Researcher: How does an antibody grip a site where greasy side chains lie among charged ones, spread over helices and loops? The target is Arabidopsis thaliana multifunctional methyltransferase subunit TRM112 homolog B.

Target sequence: MRLIVHNMLSCNIKGVVNKFPLRIEAEKVTVKEVDFNPDFLRYMFAKIDWKALVDGARSMEYTELPDNAPDTTTLESDETFLRKFHHALLELHLEEGSLVCPETGRKFSVSKGIPNMLLHEDEV

Starting antibody Fv: VH: QVQLQQWGAGLLKPSETLSLTCAVYGGFDIMDLWSWIRQPPGKGLEWIGEINKGGRTRYNPSLKSRVTMSVDTSKNQFSLKVSSVTAADTAVYFCARVKIYSFYFDVWGKGTTVTVSS VL: QSVLTQPPSASGTPGQRVSISCSGSSSNIGVQPVWWYQQLPGTAPKLLIFDNNKRPSGVPDRFSGSKSGTSASLAISGLRSEDEADYYCAAWDYSLKIWVFGTGTKVTVL

In silico complex, binder last:
């Protein structure tokens, strides 16, 4: 599971209010290269939750992202920032671990890079 | 290929809640964003909001206080509710998909005409 | 309300060139690509131009787009009667994190 996917996931248990972001408990992380596309990264920067990305990356032992989202000038001119963002967003893979609801503590397993987000009958 | 089928009540009284549903056929991917867009008679398009399969939403600030979107992953459906409707909510309502890697609305429903009586 | 500004109408005779402007801001067109949609009467919008100036498969090369600063333009060369439609620009607004559409331009073929 990549952090771009993590940024799209939330806890869908009936009655949960504080459903995003899911906390990552990483057991196995790999790095897989992806071709650098700065236009894609500029588009994705506008759509992601930055704090969730930074926290998710730290849970996967990547600490190179700034704590605060940079301005649009940085997006246009700072290739070093864009390459760090690219690495965190697209190249870090959670292979084994858990995604944890921040309100209930319910764990959703990640196995072979695939998150299992299925709810139990009593959670719907 | 992905196809969208939409339905809901077409005639409402002021203060009622508009409720529309869109069924997705041919794929319901976590990386896709599912939107509602409306078009008042003789006017332009207004984006209402988006939801992903994970239930994460974004709403147009002009409507945020009255709008709720939801997803039913067991049925591959997403839904729109607009509370406290007025005549200003009279429009054709479209459901649409954005593929996040493509950044455009590539699949649209046929539209649902919603009329709020004055 | 964040909106992209377009002229309400444009017209030409068959074979002429028609241009449609789209004016935005530094938080949308200034930092994001522009998309163009064609809406034929009674139908849903259809993608015409993506990423400022690119055409999807099946869109004739007489449709072209450009962007400069906080403004964009759609041009229709060799105008045909089937081009009579409403045209909308669109962009993502970085600050508001919403899709903003243009006010729309009705193209009439005289």
């Amino acid at each position: 599971m990549r952090l771009i996917v993590h940024n799209m996931l939330s806890c869908n248990i009936k009655g949960v209010v504080n459903k995003f972001p899911l906390r990552i408990e990483a057991e196995k992380v790999t790095v897989k290269e992806v071709d650098f596309n700065p236009d894609f990264l500029r588009y994705m920067f506008a759509k992601i939750d930055w704090k969730a990305l930074v926290d998710g990356a730290r849970s996967m032992e990547y600490t190179e992202l700034p704590d605060n989202a940079p301005d649009t000038t940085t997006l246009e001119s700072d290739e070093t920032f864009l390459r760090k963002f690219h690495h965190a967003l697209l190249e870090l893979h959670l292979e084994e671990g858990s995604l944890v609801c921040p309100e209930t503590g319910r764990k959703f397993s990640v196995s072979k890079g695939i998150p299992n987000m299925l709810l139990h009958e009593d959670e719907v | 290929q992905v196809q969208l089928q939409q339905w809901g009540a077409g005639l409402l009284k002021p203060s009622e809640t508009l409720s529309l549903t869109c069924a997705v056929y041919g794929g319901f991917d976590i990386m896709d964003l599912w939107s509602w867009i409306r078009q008042p008679p003789g006017k332009g398009l207004e984006w209402i909001g988006e939801i992903n399969k994970g239930g994460r939403t974004r709403y147009n600030p002009s409507l945020k206080s009255r709008v709720t979107m939801s997803v039913d992953t067991s049925k591959n459906q997403f839904s729109l509710k607009v509370s406290s409707v007025t005549a200003a909510d009279t429009a054709v309502y479209f459901c649409a998909r954005v593929k996040i890697y493509s950044f455009y609305f590539d699949v649209w429903g046929k539209g649902t005409t919603v009329t709020v009586s004055s | 309300q964040s909106v992209l500004t377009q002229p309400p109408s444009a017209s030409g005779t068959p074979g002429q060139r028609v241009s449609i402007s789209c004016s935005g801001s530094s938080s949308n067109i200034g930092v994001q690509p522009v998309w163009w949609y064609q809406q034929l009467p009674g139908t849903a919008p259809k993608l015409l131009i993506f990423d400022n100036n690119k055409r999807p498969s099946g869109v004739p090369d007489r449709f072209s787009g450009s962007k400069s600063g906080t403004s964009a333009s759609l041009a229709i060369s060799g105008l045909r009667s089937e081009d009579e439609a409403d045209y909308y620009c669109a962009a993502w607004d970085y600050s508001l994190k919403i899709w903003v559409f243009g006010t729309g331009t009705k193209v009439t073929v005289l």

Modeller: Every structure and binding outcome here is computed, not measured. H: and L: mark the binder's heavy and light chains, and unprefixed residues are the target's. Numbering is sequential along each chain.

Researcher: The first trial is Y to D at position H:101, whose CDR-H3 ring rests on F40. Is predicted binding up, down or flat?

Modeller: Flat, so the start remains the running best. Aspartate hardly reaches F40, suggesting that this ring contact is dispensable.

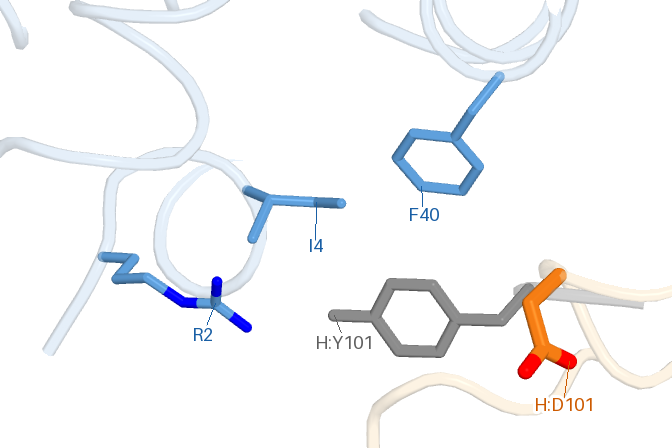
Y to D at H:101 near R2, I4 and F40, with the old side chain gray, the new orange and the target blue. These views use one predicted model apiece and draw its polar contacts as dashes; the text goes by what most predictions agree on, which may be fewer bonds.

Researcher: In CDR-H2, take N to F at position H:52 and K to Y at H:53. The asparagine hydrogen-bonds to M8's backbone, and the lysine grazes N12. Does predicted binding rise?

Modeller: No, it stays flat. H:F52 lies against M8 and L9, while H:Y53 makes only glancing contact. New packing may offset lost hydrogen bonding.

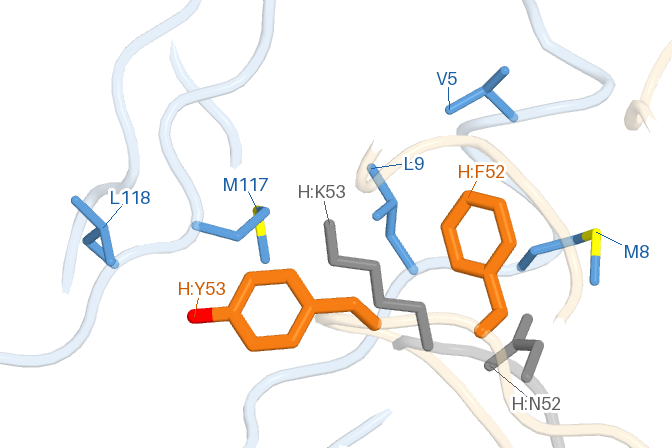
N to F at H:52 and K to Y at H:53, near M8, L9 and M117.

Researcher: Now N to F at position H:52 joins R to N at H:56 and Q to E at L:32. The arginine hydrogen-bonds to N7 and touches F20; the glutamine skims R42, Y43 and A46. Stronger or weaker?

Modeller: Far weaker in prediction, with no reliable placement on the target. Since H:F52 is tolerated in the previous trial, suspicion falls on the other substitutions.

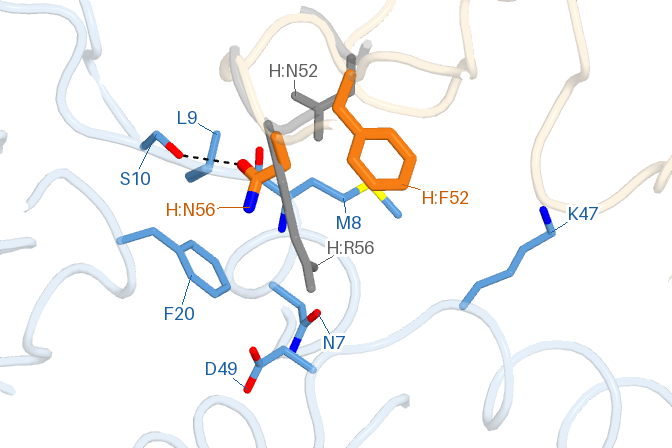
R to N at H:56 and N to F at H:52, near N7, M8 and F20.

Researcher: What follows from F to M at position H:103, in CDR-H3 against Y43, M44 and K47?

Modeller: Greatly enhanced predicted binding, and a new running best. Methionine settles on F40 and Y43 and the binder shifts, bringing H:R56 to K47's backbone while H:N52 loses its bond to M8. A flexible side chain may let the antibody sit better against this helix.

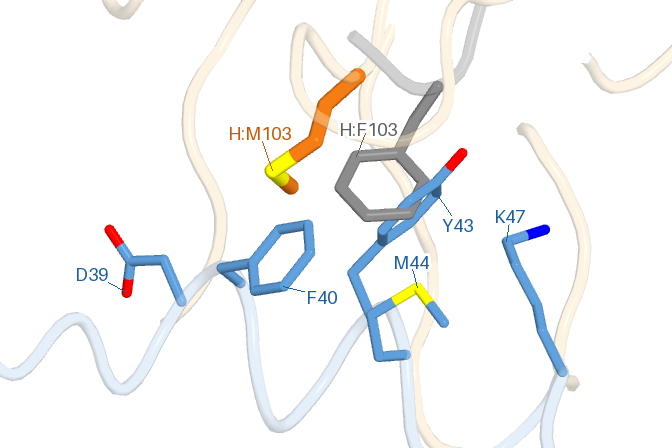
F to M at H:103, near F40, Y43, M44 and K47.

Researcher: Next is M to L at that position, with P to R at L:33, a CDR-L1 residue touching D39. Up, down or flat?

Modeller: Predicted binding is sharply down. Leucine still meets F40 and Y43, but arginine only brushes N37 and D39. Leucine's branching or the loss of proline's rigidity could be responsible.

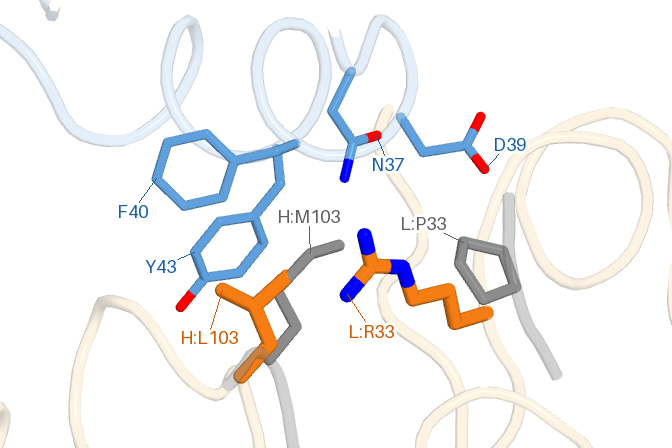
M to L at H:103 and P to R at L:33, near D39, F40 and Y43.

Researcher: Does predicted binding rise with W to V at position L:92, where CDR-L3 covers Y43 and K47?

Modeller: No, it falls. Valine keeps Y43 but loses K47, probably being too small to span both.

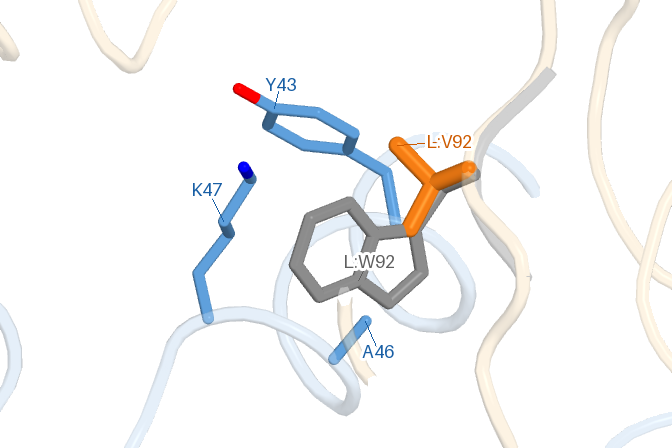
W to V at L:92 near Y43, A46 and K47, with the old binder overlaid on the new pose.

Researcher: Consider M to L at position H:31, V to H at L:31 and S to I at L:95. The methionine contacts I4, V5 and M8, the valine meets R42, and the serine grazes T72. Stronger or weaker?

Modeller: Slightly stronger in prediction, so all three carry forward. Leucine retains I4 and V5, histidine adds E76, and isoleucine rests on T72. The added light-chain packing may help, though no substitution is isolated.

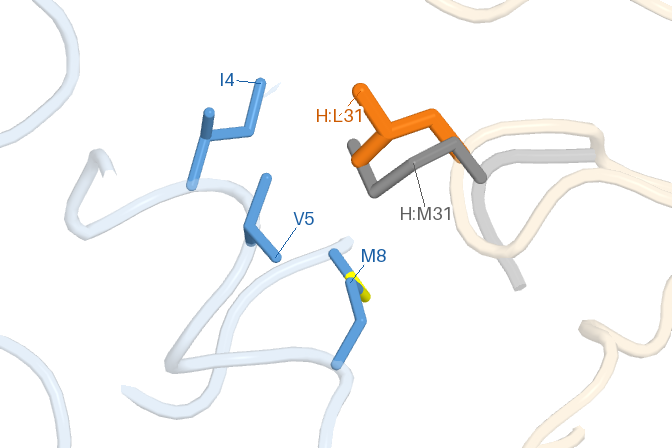
M to L at H:31, near I4, V5 and M8.

Researcher: What is the effect of G to Q at position H:54 with Y to H at L:94? The glycine skims M8, S10 and K19; the tyrosine lies on R42 and L75.

Modeller: Unaltered predicted binding. Glutamine hydrogen-bonds to S10 and N12, and histidine to E76. These bonds may only repay the cost of displacing water.

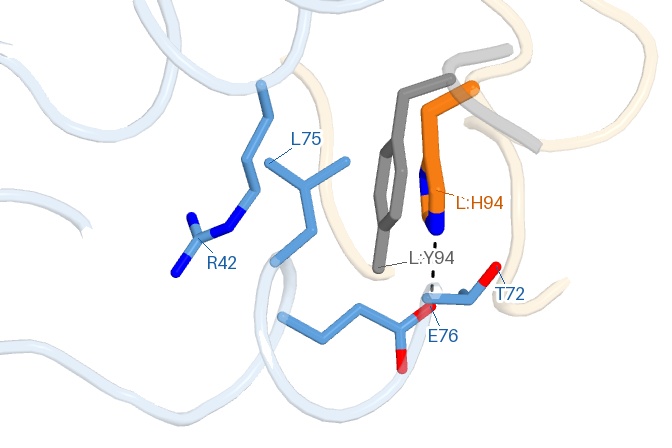
Y to H at L:94, near R42, L75 and E76.

Researcher: Take N to R at position H:52, now barely reaching M8, and Y to E at H:101, which hydrogen-bonds to R2 and contacts I4 and F40. Up, down or flat?

Modeller: Flat, as modelled. Glutamate forms a salt bridge with R2. Arginine meets M8 and bonds to K47's backbone, but H:R56 loses its bonds there and to N7, so the changes may cancel.

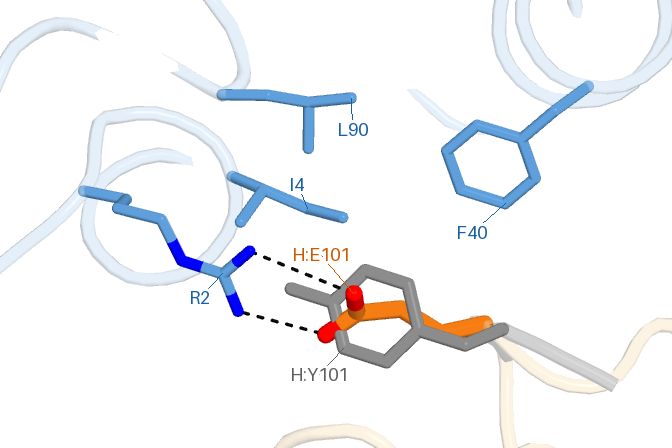
Y to E at H:101, near R2, I4 and F40.

Researcher: Next come R to D at position H:58, G to R at L:30 and W to F at L:92. H:R58 bonds to A46's backbone, the glycine has no lasting contact, and the tryptophan covers Y43, A46 and K47. Does predicted binding rise?

Modeller: No, it stays flat. Aspartate scarcely reaches the target and L:R30 remains unengaged. Phenylalanine keeps tryptophan's partners, so a smaller ring seems sufficient.

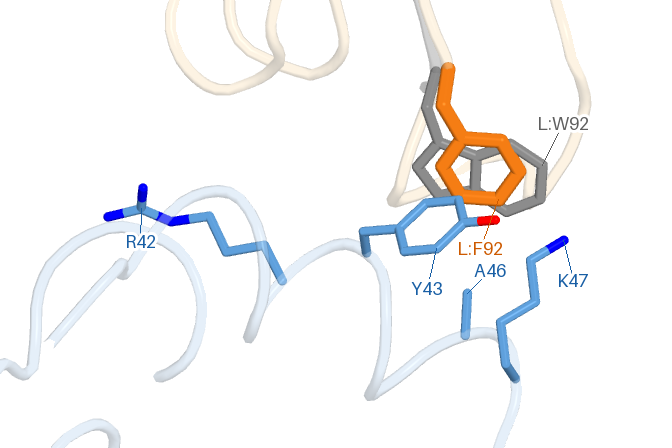
W to F at L:92, near Y43, A46 and K47.

Researcher: Y to E at position H:101, beside R2, I4 and F40, returns with I to S at L:95, on T72. Stronger or weaker?

Modeller: Neither; predicted binding is about on par. The R2 salt bridge reappears. Serine nearly releases T72, but L:Y94 picks it up and bonds to E76, perhaps compensating.

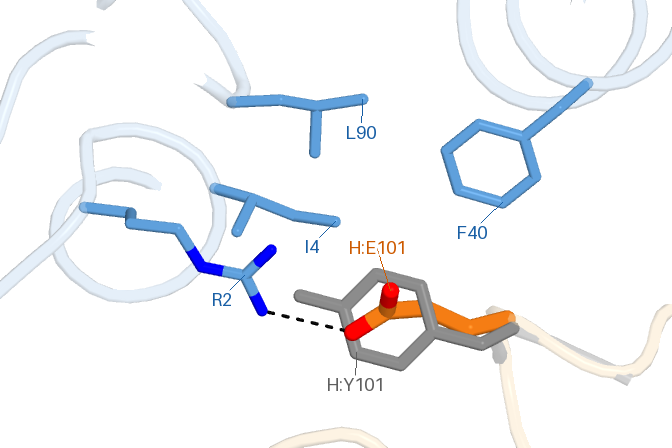
Y to E at H:101, near R2, F40 and L90.

Researcher: At the same positions, what about Y to L at H:101 and I to L at L:95, plus P to N at L:33, which touches D39?

Modeller: Unaltered predicted binding. The leucines keep F40 and T72 respectively, while asparagine just brushes D39. These positions appear permissive.

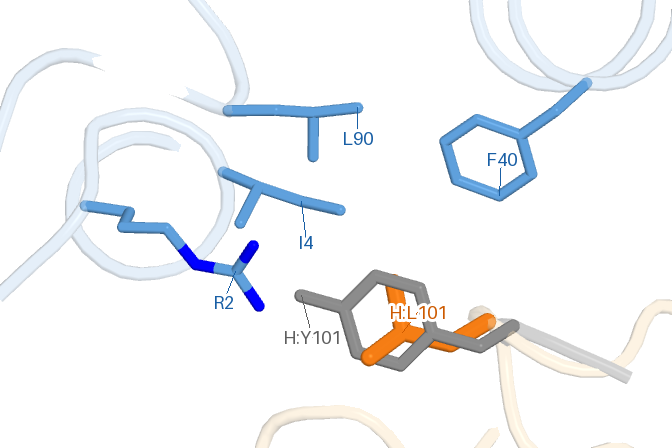
Y to L at H:101, near R2, I4 and F40.

Researcher: Now pair W to F at position L:92, over Y43, A46 and K47, with W to Y at L:99, also against Y43. Up, down or flat?

Modeller: Slightly up in prediction, giving a new running best. Phenylalanine preserves the packing, and tyrosine adds hydrogen bonds to Y43 and K47. Its hydroxyl is a plausible cause, but the gain belongs to the pair.

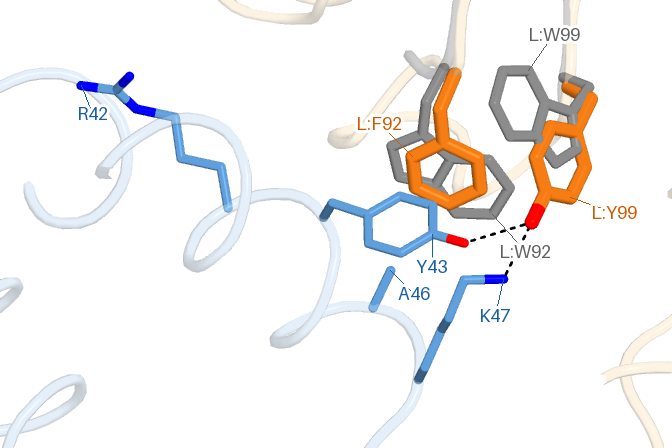
W to F at L:92 and W to Y at L:99, near Y43 and K47.

Researcher: Take R to N at position H:58, Q to L at L:32 and P to N at L:33. The arginine sits against the like-charged K47, the glutamine bonds to D39's backbone and touches Y43, and the proline grazes D39. Does predicted binding rise?

Modeller: No, it stays flat. Leucine rests on D39, and both asparagines make little contact. Relief of charge repulsion may be offset by lost hydrogen bonds, including L:Y99's to K47.

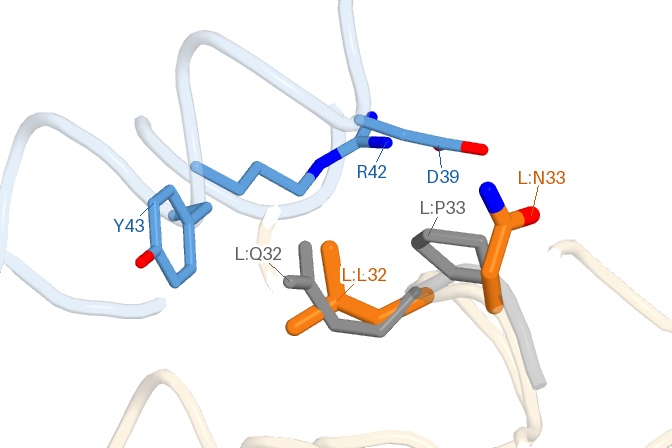
Q to L at L:32 and P to N at L:33, near D39 and Y43.

Researcher: Is I to M at position H:30, in CDR-H1 against M8 and L9, stronger or weaker?

Modeller: Neither, by prediction. Methionine holds only L9, which may be enough hydrophobic contact here.

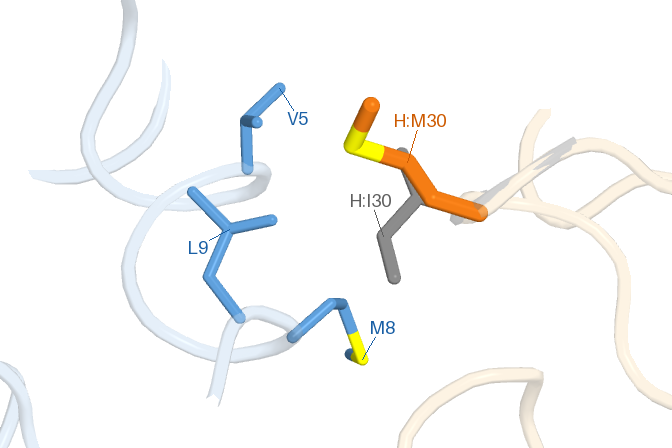
I to M at H:30, near V5, M8 and L9.

Researcher: What results from M to W at position H:103, on F40 and Y43, with Y to M at L:99, bonded to Y43 and K47?

Modeller: Reduced predicted binding. Tryptophan contacts D39, F40 and Y43, but L:M99 has no stable partner. Either the extra bulk or the missing tyrosine bonds could explain it.

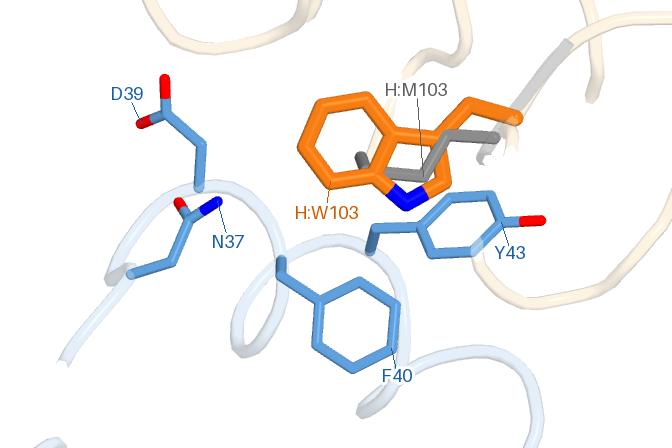
M to W at H:103, near D39, F40 and Y43.

Researcher: Consider L to E at position H:33, M to V at H:103 and Y to D at L:94. The leucine touches K47, the methionine F40 and Y43, and the tyrosine R42 and L75. Up, down or flat?

Modeller: Far down in prediction, despite glutamate's salt bridge with K47. Valine loses F40 and aspartate loses L75, so lost packing may outweigh the charge pairing.

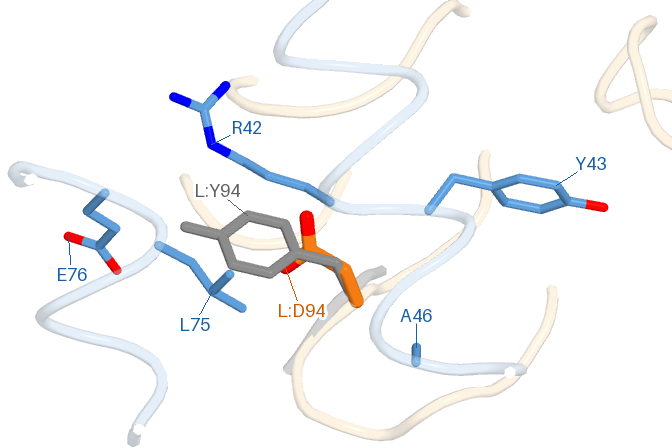
Y to D at L:94, near R42 and L75.

Researcher: Which design is best overall?

Modeller: The one carrying H:L31, H:M103, L:H31, L:F92, L:I95 and L:Y99, predicted to bind far better than the start.

Its sequence: VH: QVQLQQWGAGLLKPSETLSLTCAVYGGFDILDLWSWIRQPPGKGLEWIGEINKGGRTRYNPSLKSRVTMSVDTSKNQFSLKVSSVTAADTAVYFCARVKIYSMYFDVWGKGTTVTVSS VL: QSVLTQPPSASGTPGQRVSISCSGSSSNIGHQPVWWYQQLPGTAPKLLIFDNNKRPSGVPDRFSGSKSGTSASLAISGLRSEDEADYYCAAFDYILKIYVFGTGTKVTVL

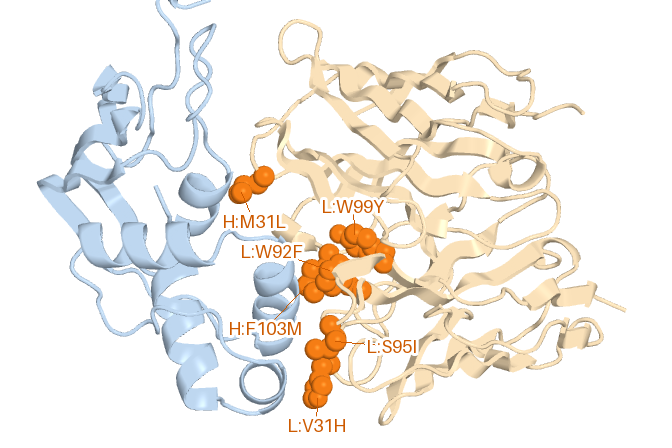
The whole complex, with the target pale blue, the binder pale orange and side chains differing from the start as orange spheres.

Researcher: What does this target want from a binder?

Modeller: The predictions favor a close fit around the helical stretch from F40 to K47. Flexible methionine at H:103 has the clearest support, followed by an aromatic ring at L:92 spanning Y43 and K47, and more tentatively a hydrogen-bonding tyrosine at L:99. Around these, the favored design keeps hydrophobic residues at H:30 and H:31 on V5, M8 and L9, and H:R56 bonded to N7. H:101 and L:95 tolerate variety.

The predictions disfavor shrinking L:92 to valine. Every combination replacing H:M103 or H:R56 also fares worse, though accompanying substitutions may share the blame. Avoid giving up packing for salt bridges: no variant whose new side chain forms one improves predicted binding.